Designing a nanobody against a NifU family protein

Our target is a NifU family protein from a Nitrososphaeria archaeon: MNPISLRTGMRLEEAVEKAIEEYNKYRGAVAEAKLLSINGDEVLLEISGTLCHTCGFVDYLEDFVYEMERVTSDYVASLKNYEQVGDNKFTVKYEVKKVKF

Our starting binder is this nanobody, numbered sequentially along its chain: QVQLQESGGGLVQAGGSLRLSCAASGRRFSRYYYGWYRQAPGKEREFVATILVFGRTYYADSVKGRFTISRDNAKNTVYLQMNSLKPEDTAVYYCAAVHLASFIDVYDAEYMKYWGQGTQVTVSS

A model of the two together, with the target as the first chain:
Amino acid sequence: MNPISLRTGMRLEEAVEKAIEEYNKYRGAVAEAKLLSINGDEVLLEISGTLCHTCGFVDYLEDFVYEMERVTSDYVASLKNYEQVGDNKFTVKYEVKKVKF
Amino acid sequence: QVQLQESGGGLVQAGGSLRLSCAASGRRFSRYYYGWYRQAPGKEREFVATILVFGRTYYADSVKGRFTISRDNAKNTVYLQMNSLKPEDTAVYYCAAVHLASFIDVYDAEYMKYWGQGTQVTVSS
């Protein structure tokens, strides 16, 4: 997949929404992301699907960070923690930081 | 779990060019961010360039337009193409890596986890 070309100045909410859209485009039933909240520099997602039955399920949680890089040059995200809250469901917390300069 | 080995340093005249290579070993090369940092004698280590997983790049102001960072996932290698070299570019150049999930600041060496041993670049006037 190639990076999406983006102009600077995108708002965090817009970047998160595009990253989720890209996340869901190619992961089928294995992983689907939904936005739970954005509070300051904290993004909370629900990620659900059959990912719990695959080796390397953490890769799917990390993939939101990957999609954020692809959709924006204005923010960098990192995976802060996660919790399994159902058989095929995680609540996942990411920290985001605006790229200053 | 990432090992980094720089190569390509040497002596070059001002105005010249060099290409540094950083060979990475370990799992999952494509899931890491990479950067170049440099340190001249008696000075603090400074940021040069960072490349993210999709190839988005960031540069120090002092090297913009002259240096290009790149990555080749098929060869597990990161490059720094250095053009229009100046004596003030003289330093030991270090390759560094961090997993994409752990990286929060594209400029700060503090967040890099794996480091190579460095390669000397000397630019004569």
């Amino acid at each position: 997949m190639n990076p999406i070309s983006l102009r600077t100045g995108m708002r965090l909410e817009e970047a998160v929404e595009k990253a989720i859209e890209e996340y869901n485009k190619y992961r089928g039933a294995v992983a689907e992301a939904k936005l739970l909240s954005i509070n300051g520099d904290e993004v909370l997602l629900e990620i659900s699907g059959t990912l719990c039955h695959t080796c390397g399920f953490v890769d799917y949680l990390e993939d939101f960070v990957y999609e954020m890089e692809r959709v924006t040059s204005d923010y960098v995200a990192s995976l802060k923690n996660y919790e399994q809250v159902g058989d095929n469901k995680f609540t996942v917390k990411y920290e985001v930081k605006k790229v200053k300069f | 779990q990432v090992q980094l080995q720089e190569s390509g340093g040497g002596l070059v005249q001002a105005g010249g060019s060099l290409r540094l290579s950083c060979a990475a070993s370990g799992r999952r090369f494509s899931r890491y961010y990479y950067g170049w940092y440099r340190q001249a004698p008696g000075k603090e280590r400074e940021f040069v360039a960072t490349i993210l997983v999709f190839g988005r790049t960031y540069y120090a102001d002092s090297v913009k337009g002259r240096f290009t960072i790149s990555r080749d996932n098929a060869k597990n290698t990161v490059y720094l193409q250095m053009n229009s070299l100046k004596p003030e570019d003289t330093a030991v150049y270090y390759c560094a890596a961090v997993h994409l999930a752990s990286f929060i600041d594209v400029y700060d060496a503090e967040y890099m986890k794996y480091w190579g041993q460095g390669t000397q670049v000397t630019v004569s006037s």

Every structure and binding outcome here is a computational estimate, and none has been measured.

The binder bearing L52I/R56K is predicted to stick to the target far worse than the start, which remains our working design. In the binder's CDR2 loop, L52 rests against target E69, while R56 hydrogen-bonds to the target backbone at E69 and T72. The mutant has no reliable pose, so we cannot tell whether isoleucine's branching or lysine's shorter reach matters.

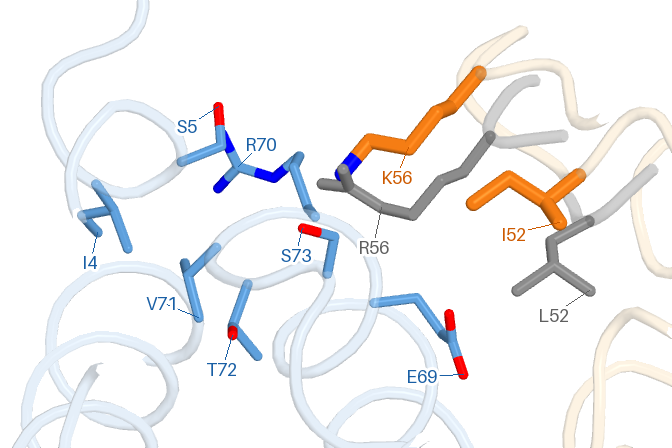
L52I/R56K is shown near target E69, T72 and S73, with old side chains gray, new ones orange and target residues blue. Dashes in these pictures mark polar contacts in a single prediction; the text follows the consensus of the predictions, so the two can differ.

The R56Q/Y107N variant is predicted to bind worse. It gives up that same arginine, along with a CDR3 ring that lies against target V99 and F101. Small, polar asparagine may suit that hydrophobic patch poorly, but the new contacts are uncertain and either substitution could be responsible.

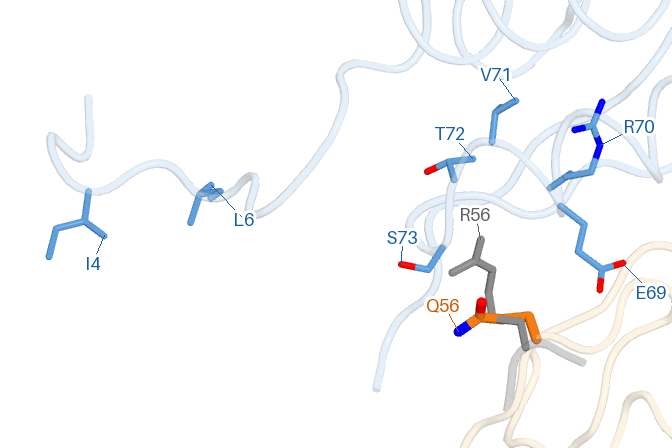
Here is R56Q beside target residues E69 through S73.

With R31L, the binder's modelled hold on the target loosens. R31, in CDR1, forms salt bridges with target E62 and D63 and hydrogen-bonds to the backbone of D59. The mutant cannot be placed confidently, but leucine offers neither interaction, which probably explains the loss.

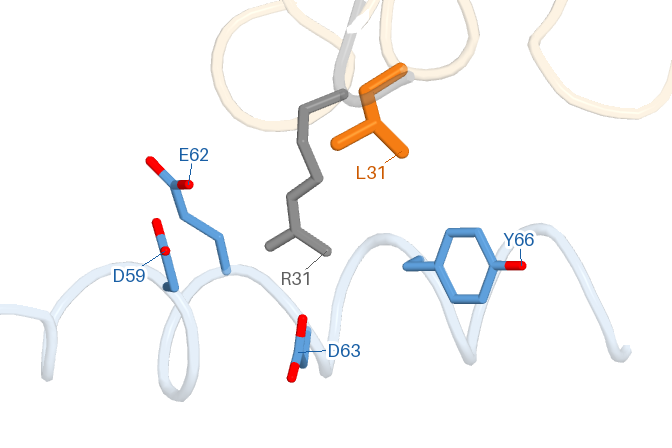
R31L appears with target D59, E62, D63 and Y66.

If we introduce V53Y/F54Q, binding is expected to weaken greatly. Both original CDR2 residues lean on target Y66, and F54 also meets target M1, E69 and R70. No clear pose emerges afterward; tyrosine might crowd the site, or glutamine might replace the ring poorly.

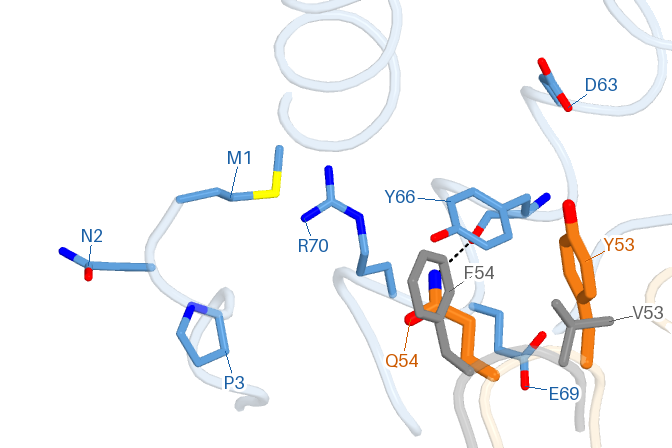
We see V53Y/F54Q with target Y66, E69 and R70.

The binder bearing A101L/F103L is predicted to stick much less well than the working design. In CDR3, A101 sits against target E62 and shares a backbone hydrogen bond with target L79, while F103 only grazes the target. Leucine may be too bulky for that close backbone approach, though we have no dependable pose to check.

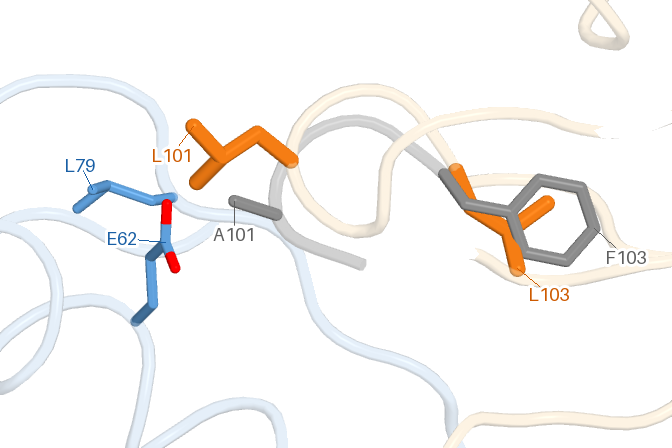
This view shows A101L/F103L with target E62 and L79.

The F54H/Y107M variant is predicted to bind about as well, and we keep the working design. Histidine preserves the packing against target Y66, E69 and R70, losing M1, while methionine keeps target F101 but loses V99. Another flat ring and another hydrophobic side chain seem adequate replacements together.

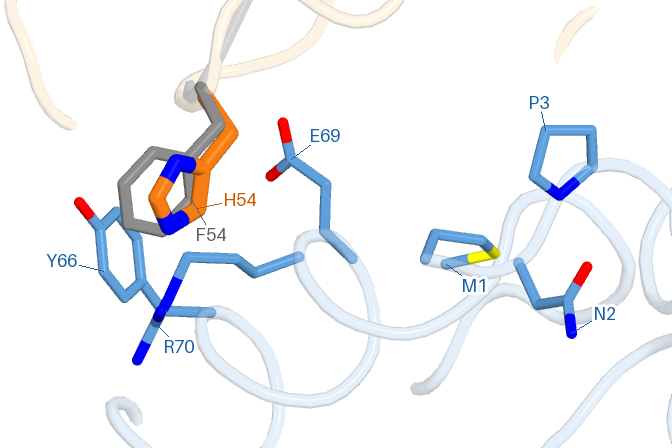
F54H is drawn alongside target M1, Y66, E69 and R70.

With F103L/I104L, the computed hold tightens greatly, and this becomes our working design. Where binder I104 only brushed the target's strands, L104 settles against V76, A77, S78, E95, V96 and K97. Binder position 103 stays peripheral, and R56 gains packing against target E69. Leucine branches farther from the backbone than isoleucine and may fit this surface better, although the gain belongs to the pair.

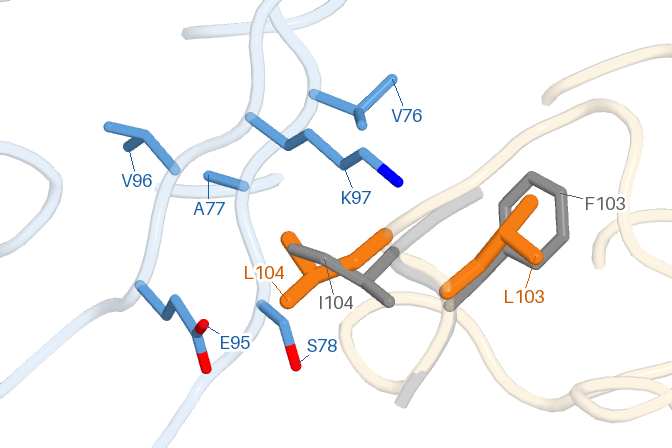
F103L/I104L is shown with target V76 through S78 and E95 through K97.

If we now introduce L103K, predicted binding weakens sharply. The leucine skims target V76, A77 and S78, and lysine skims only S78. Binder L104 loses target V96, and some CDR2 contacts shift, but these modest changes do not explain so large a drop.

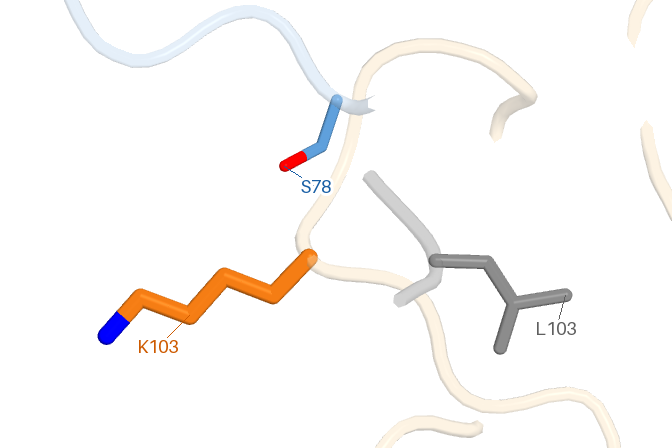
Here we see L103K and target S78.

The binder bearing Y58L/D105S is expected to stick far worse than the working design. Its Y58 hydrogen-bonded to the backbone of target S73 and touched V99, while its D105 paired with target K97. Leucine lacks the hydroxyl and serine the charge, so either loss could matter; the mutant's placement is unresolved.

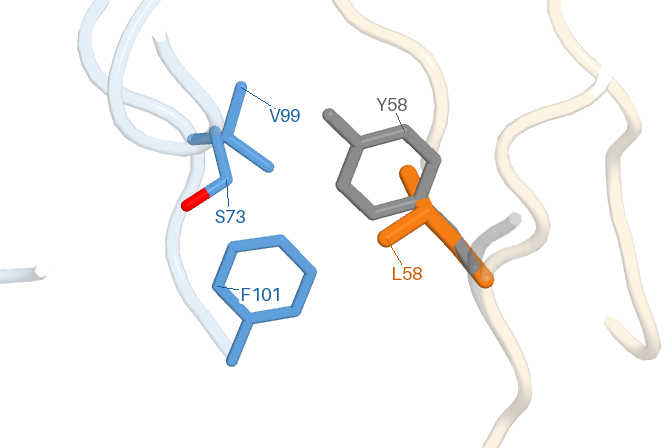
Y58L appears beside target S73, V99 and F101.

The R31N variant is predicted to bind far worse, with no trustworthy pose. In the working design, R31 makes salt bridges to target D59, E62 and D63. Asparagine can hydrogen-bond but, like the earlier leucine, is shorter and neutral, suggesting that this acidic patch needs reach and positive charge.

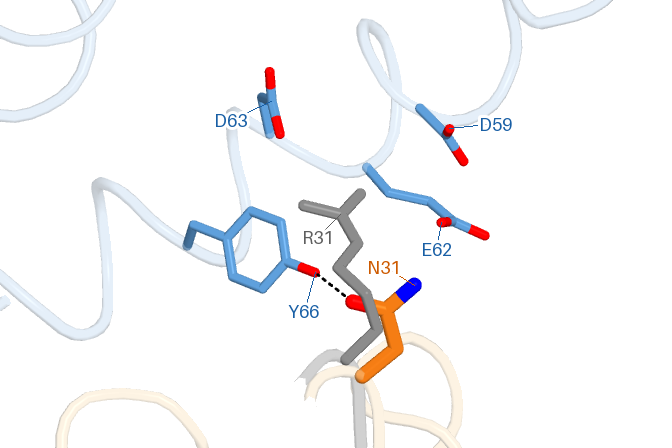
R31N is drawn with target D59, E62, D63 and Y66.

With H99R, the modelled hold tightens, and we carry the substitution forward. The CDR3 histidine scarcely reaches target E62, whereas arginine forms salt bridges with D59 and E62. Binder L100 also gains target Y66, while R56 loses its packing on target E69. Another long, positive side chain at the acidic helix is the likely benefit.

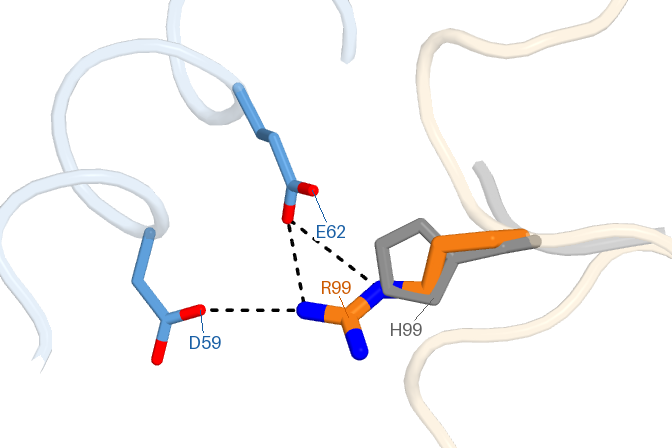
This view shows H99R with target D59 and E62.

If D105T/Y107L goes into this new working design, binding is expected to fall steeply. Threonine cannot keep the salt bridge to target K97, and leucine replaces a ring lying along target V99, K100 and F101. Without a credible pose or separate substitutions, we cannot apportion the damage.

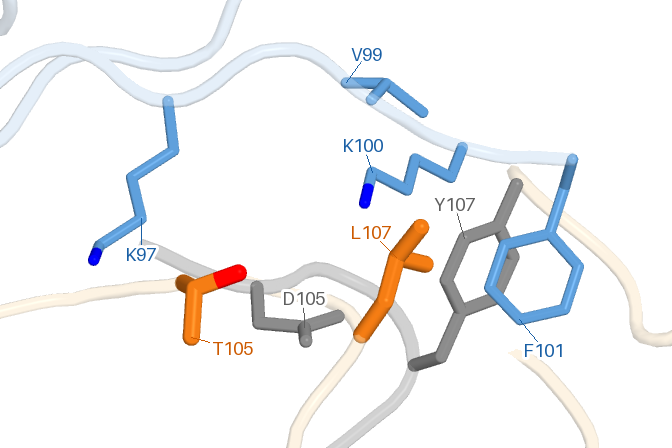
D105T/Y107L is shown with target K97, V99, K100 and F101.

The binder bearing R28H/L104D is predicted to stick far more weakly than the working design. Binder R28 paired with target D59; histidine finds no lasting contact. Aspartate gives up most of leucine's strand packing and pairs with target K97, while binder D105 loses that partner. The new salt bridge therefore seems merely to replace an old one.

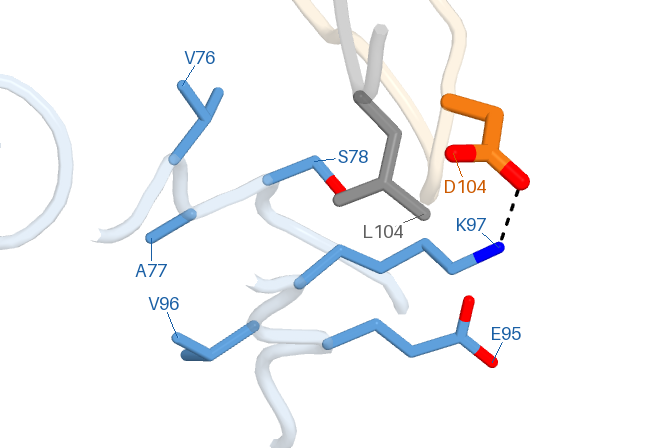
Here is L104D among target V76, A77, E95, V96 and K97.

The A101F/L104E variant is computed to bind far worse. Phenylalanine loses alanine's backbone hydrogen bond to target L79, again suggesting limited room. Glutamate trades leucine's packing for a position near the like-charged target E95, and the bridge from binder D105 to target K97 disappears. Both substitutions plausibly contribute.

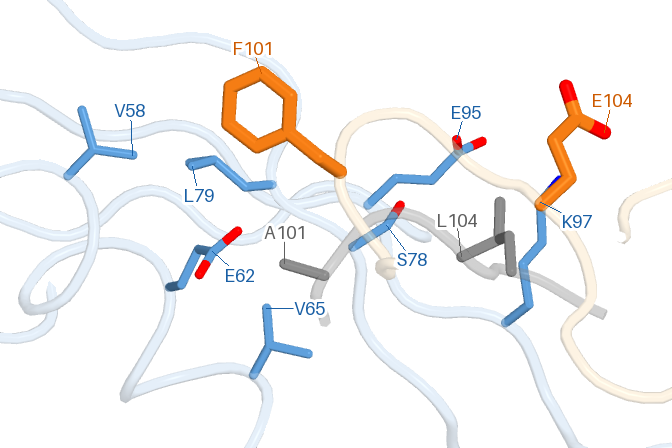
A101F/L104E appears with target E62, V65, L79, E95 and K97.

With L104R, the predicted hold loosens. Arginine gains a salt bridge to target E95, but leucine's packing goes, as does the link between binder D105 and target K97. This substitution comes alone, so it is our clearest hint that hydrophobic fit here is worth more than charge pairing.

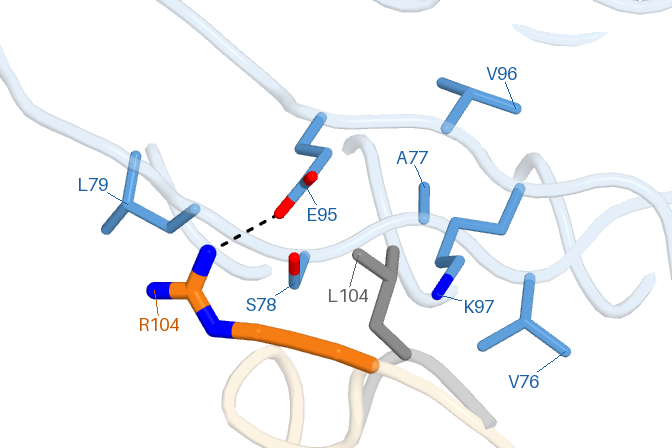
We see L104R with target V76, A77, E95 and K97.

If we introduce R56N/A101G, predicted binding improves, and the mutant becomes our working design. Asparagine keeps the hydrogen bond to the backbone of target E69 but drops arginine's contacts with R70, T72 and S73. Glycine gives up packing on target E62 and V65, retains the L79 backbone bond and adds a hydrogen bond to S78, which binder L104 now also contacts. Glycine may let the loop settle closer, but neither substitution is tested alone.

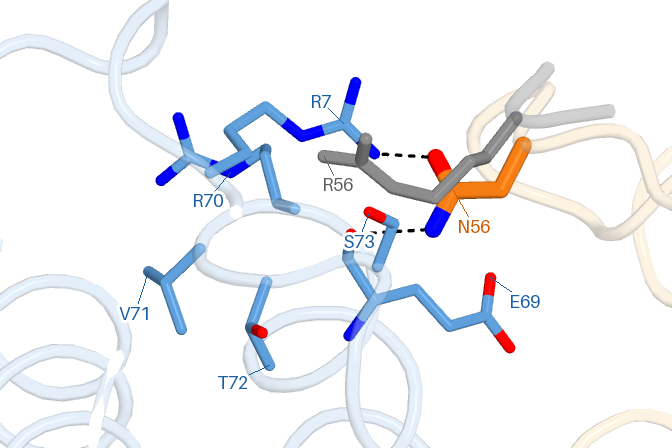
R56N is drawn beside target residues E69 through S73.

The binder bearing R31S/Y33F is predicted to stick far worse than that working design and has no convincing pose. Serine removes the charge facing target D59, E62 and D63, and phenylalanine lacks the hydroxyl that hydrogen-bonds to target E69. Earlier mutants make the arginine a likely cause, though the hydroxyl may matter too.

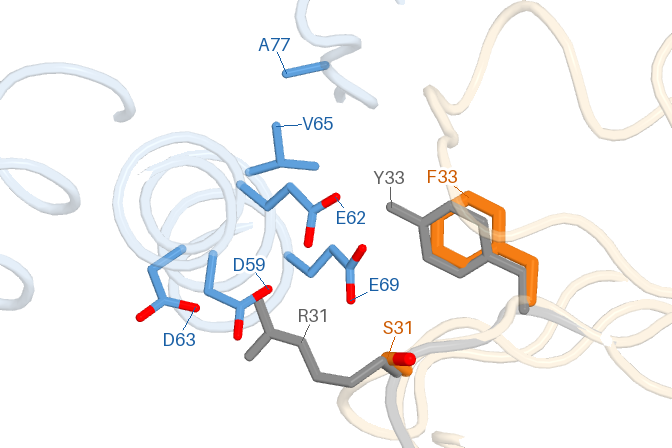
R31S/Y33F is laid onto the earlier design's pose, near target D59, E62, D63 and E69.

Our best design carries R56N/H99R/A101G/F103L/I104L and is predicted, with a confident interface, to bind far better than the start: QVQLQESGGGLVQAGGSLRLSCAASGRRFSRYYYGWYRQAPGKEREFVATILVFGNTYYADSVKGRFTISRDNAKNTVYLQMNSLKPEDTAVYYCAAVRLGSLLDVYDAEYMKYWGQGTQVTVSS

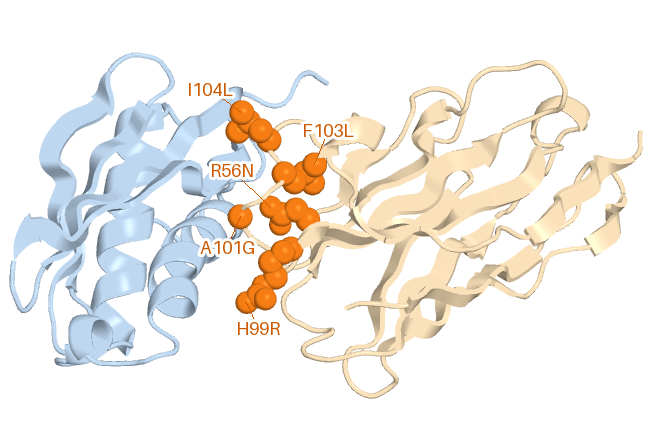
The whole final complex shows the target in pale blue, the binder in pale orange and side chains that differ from the start as orange spheres.

So what does this target want? The predictions favor long, positive side chains facing its acidic D59, E62 and D63, especially binder R31 and R99, with R28 alongside. Against its strands they favor leucine at binder position 104, a very small residue at 101 that preserves the backbone bond to target L79, and probably aspartate at 105 to meet target K97.

Around target Y66 and E69, the favored binder keeps Y33, L52, V53, L100 and a ring at 54, with asparagine sufficient at 56. Binder Y58 and a sizeable, largely hydrophobic residue at 107 cover the target's tail from V99 to F101. Support for these is weaker, resting on contacts and paired substitutions.

The predictions argue against neutralizing binder position 31, adding bulk at 101, putting lysine at 103, or placing either charge at 104, even when that charge offers a new salt bridge.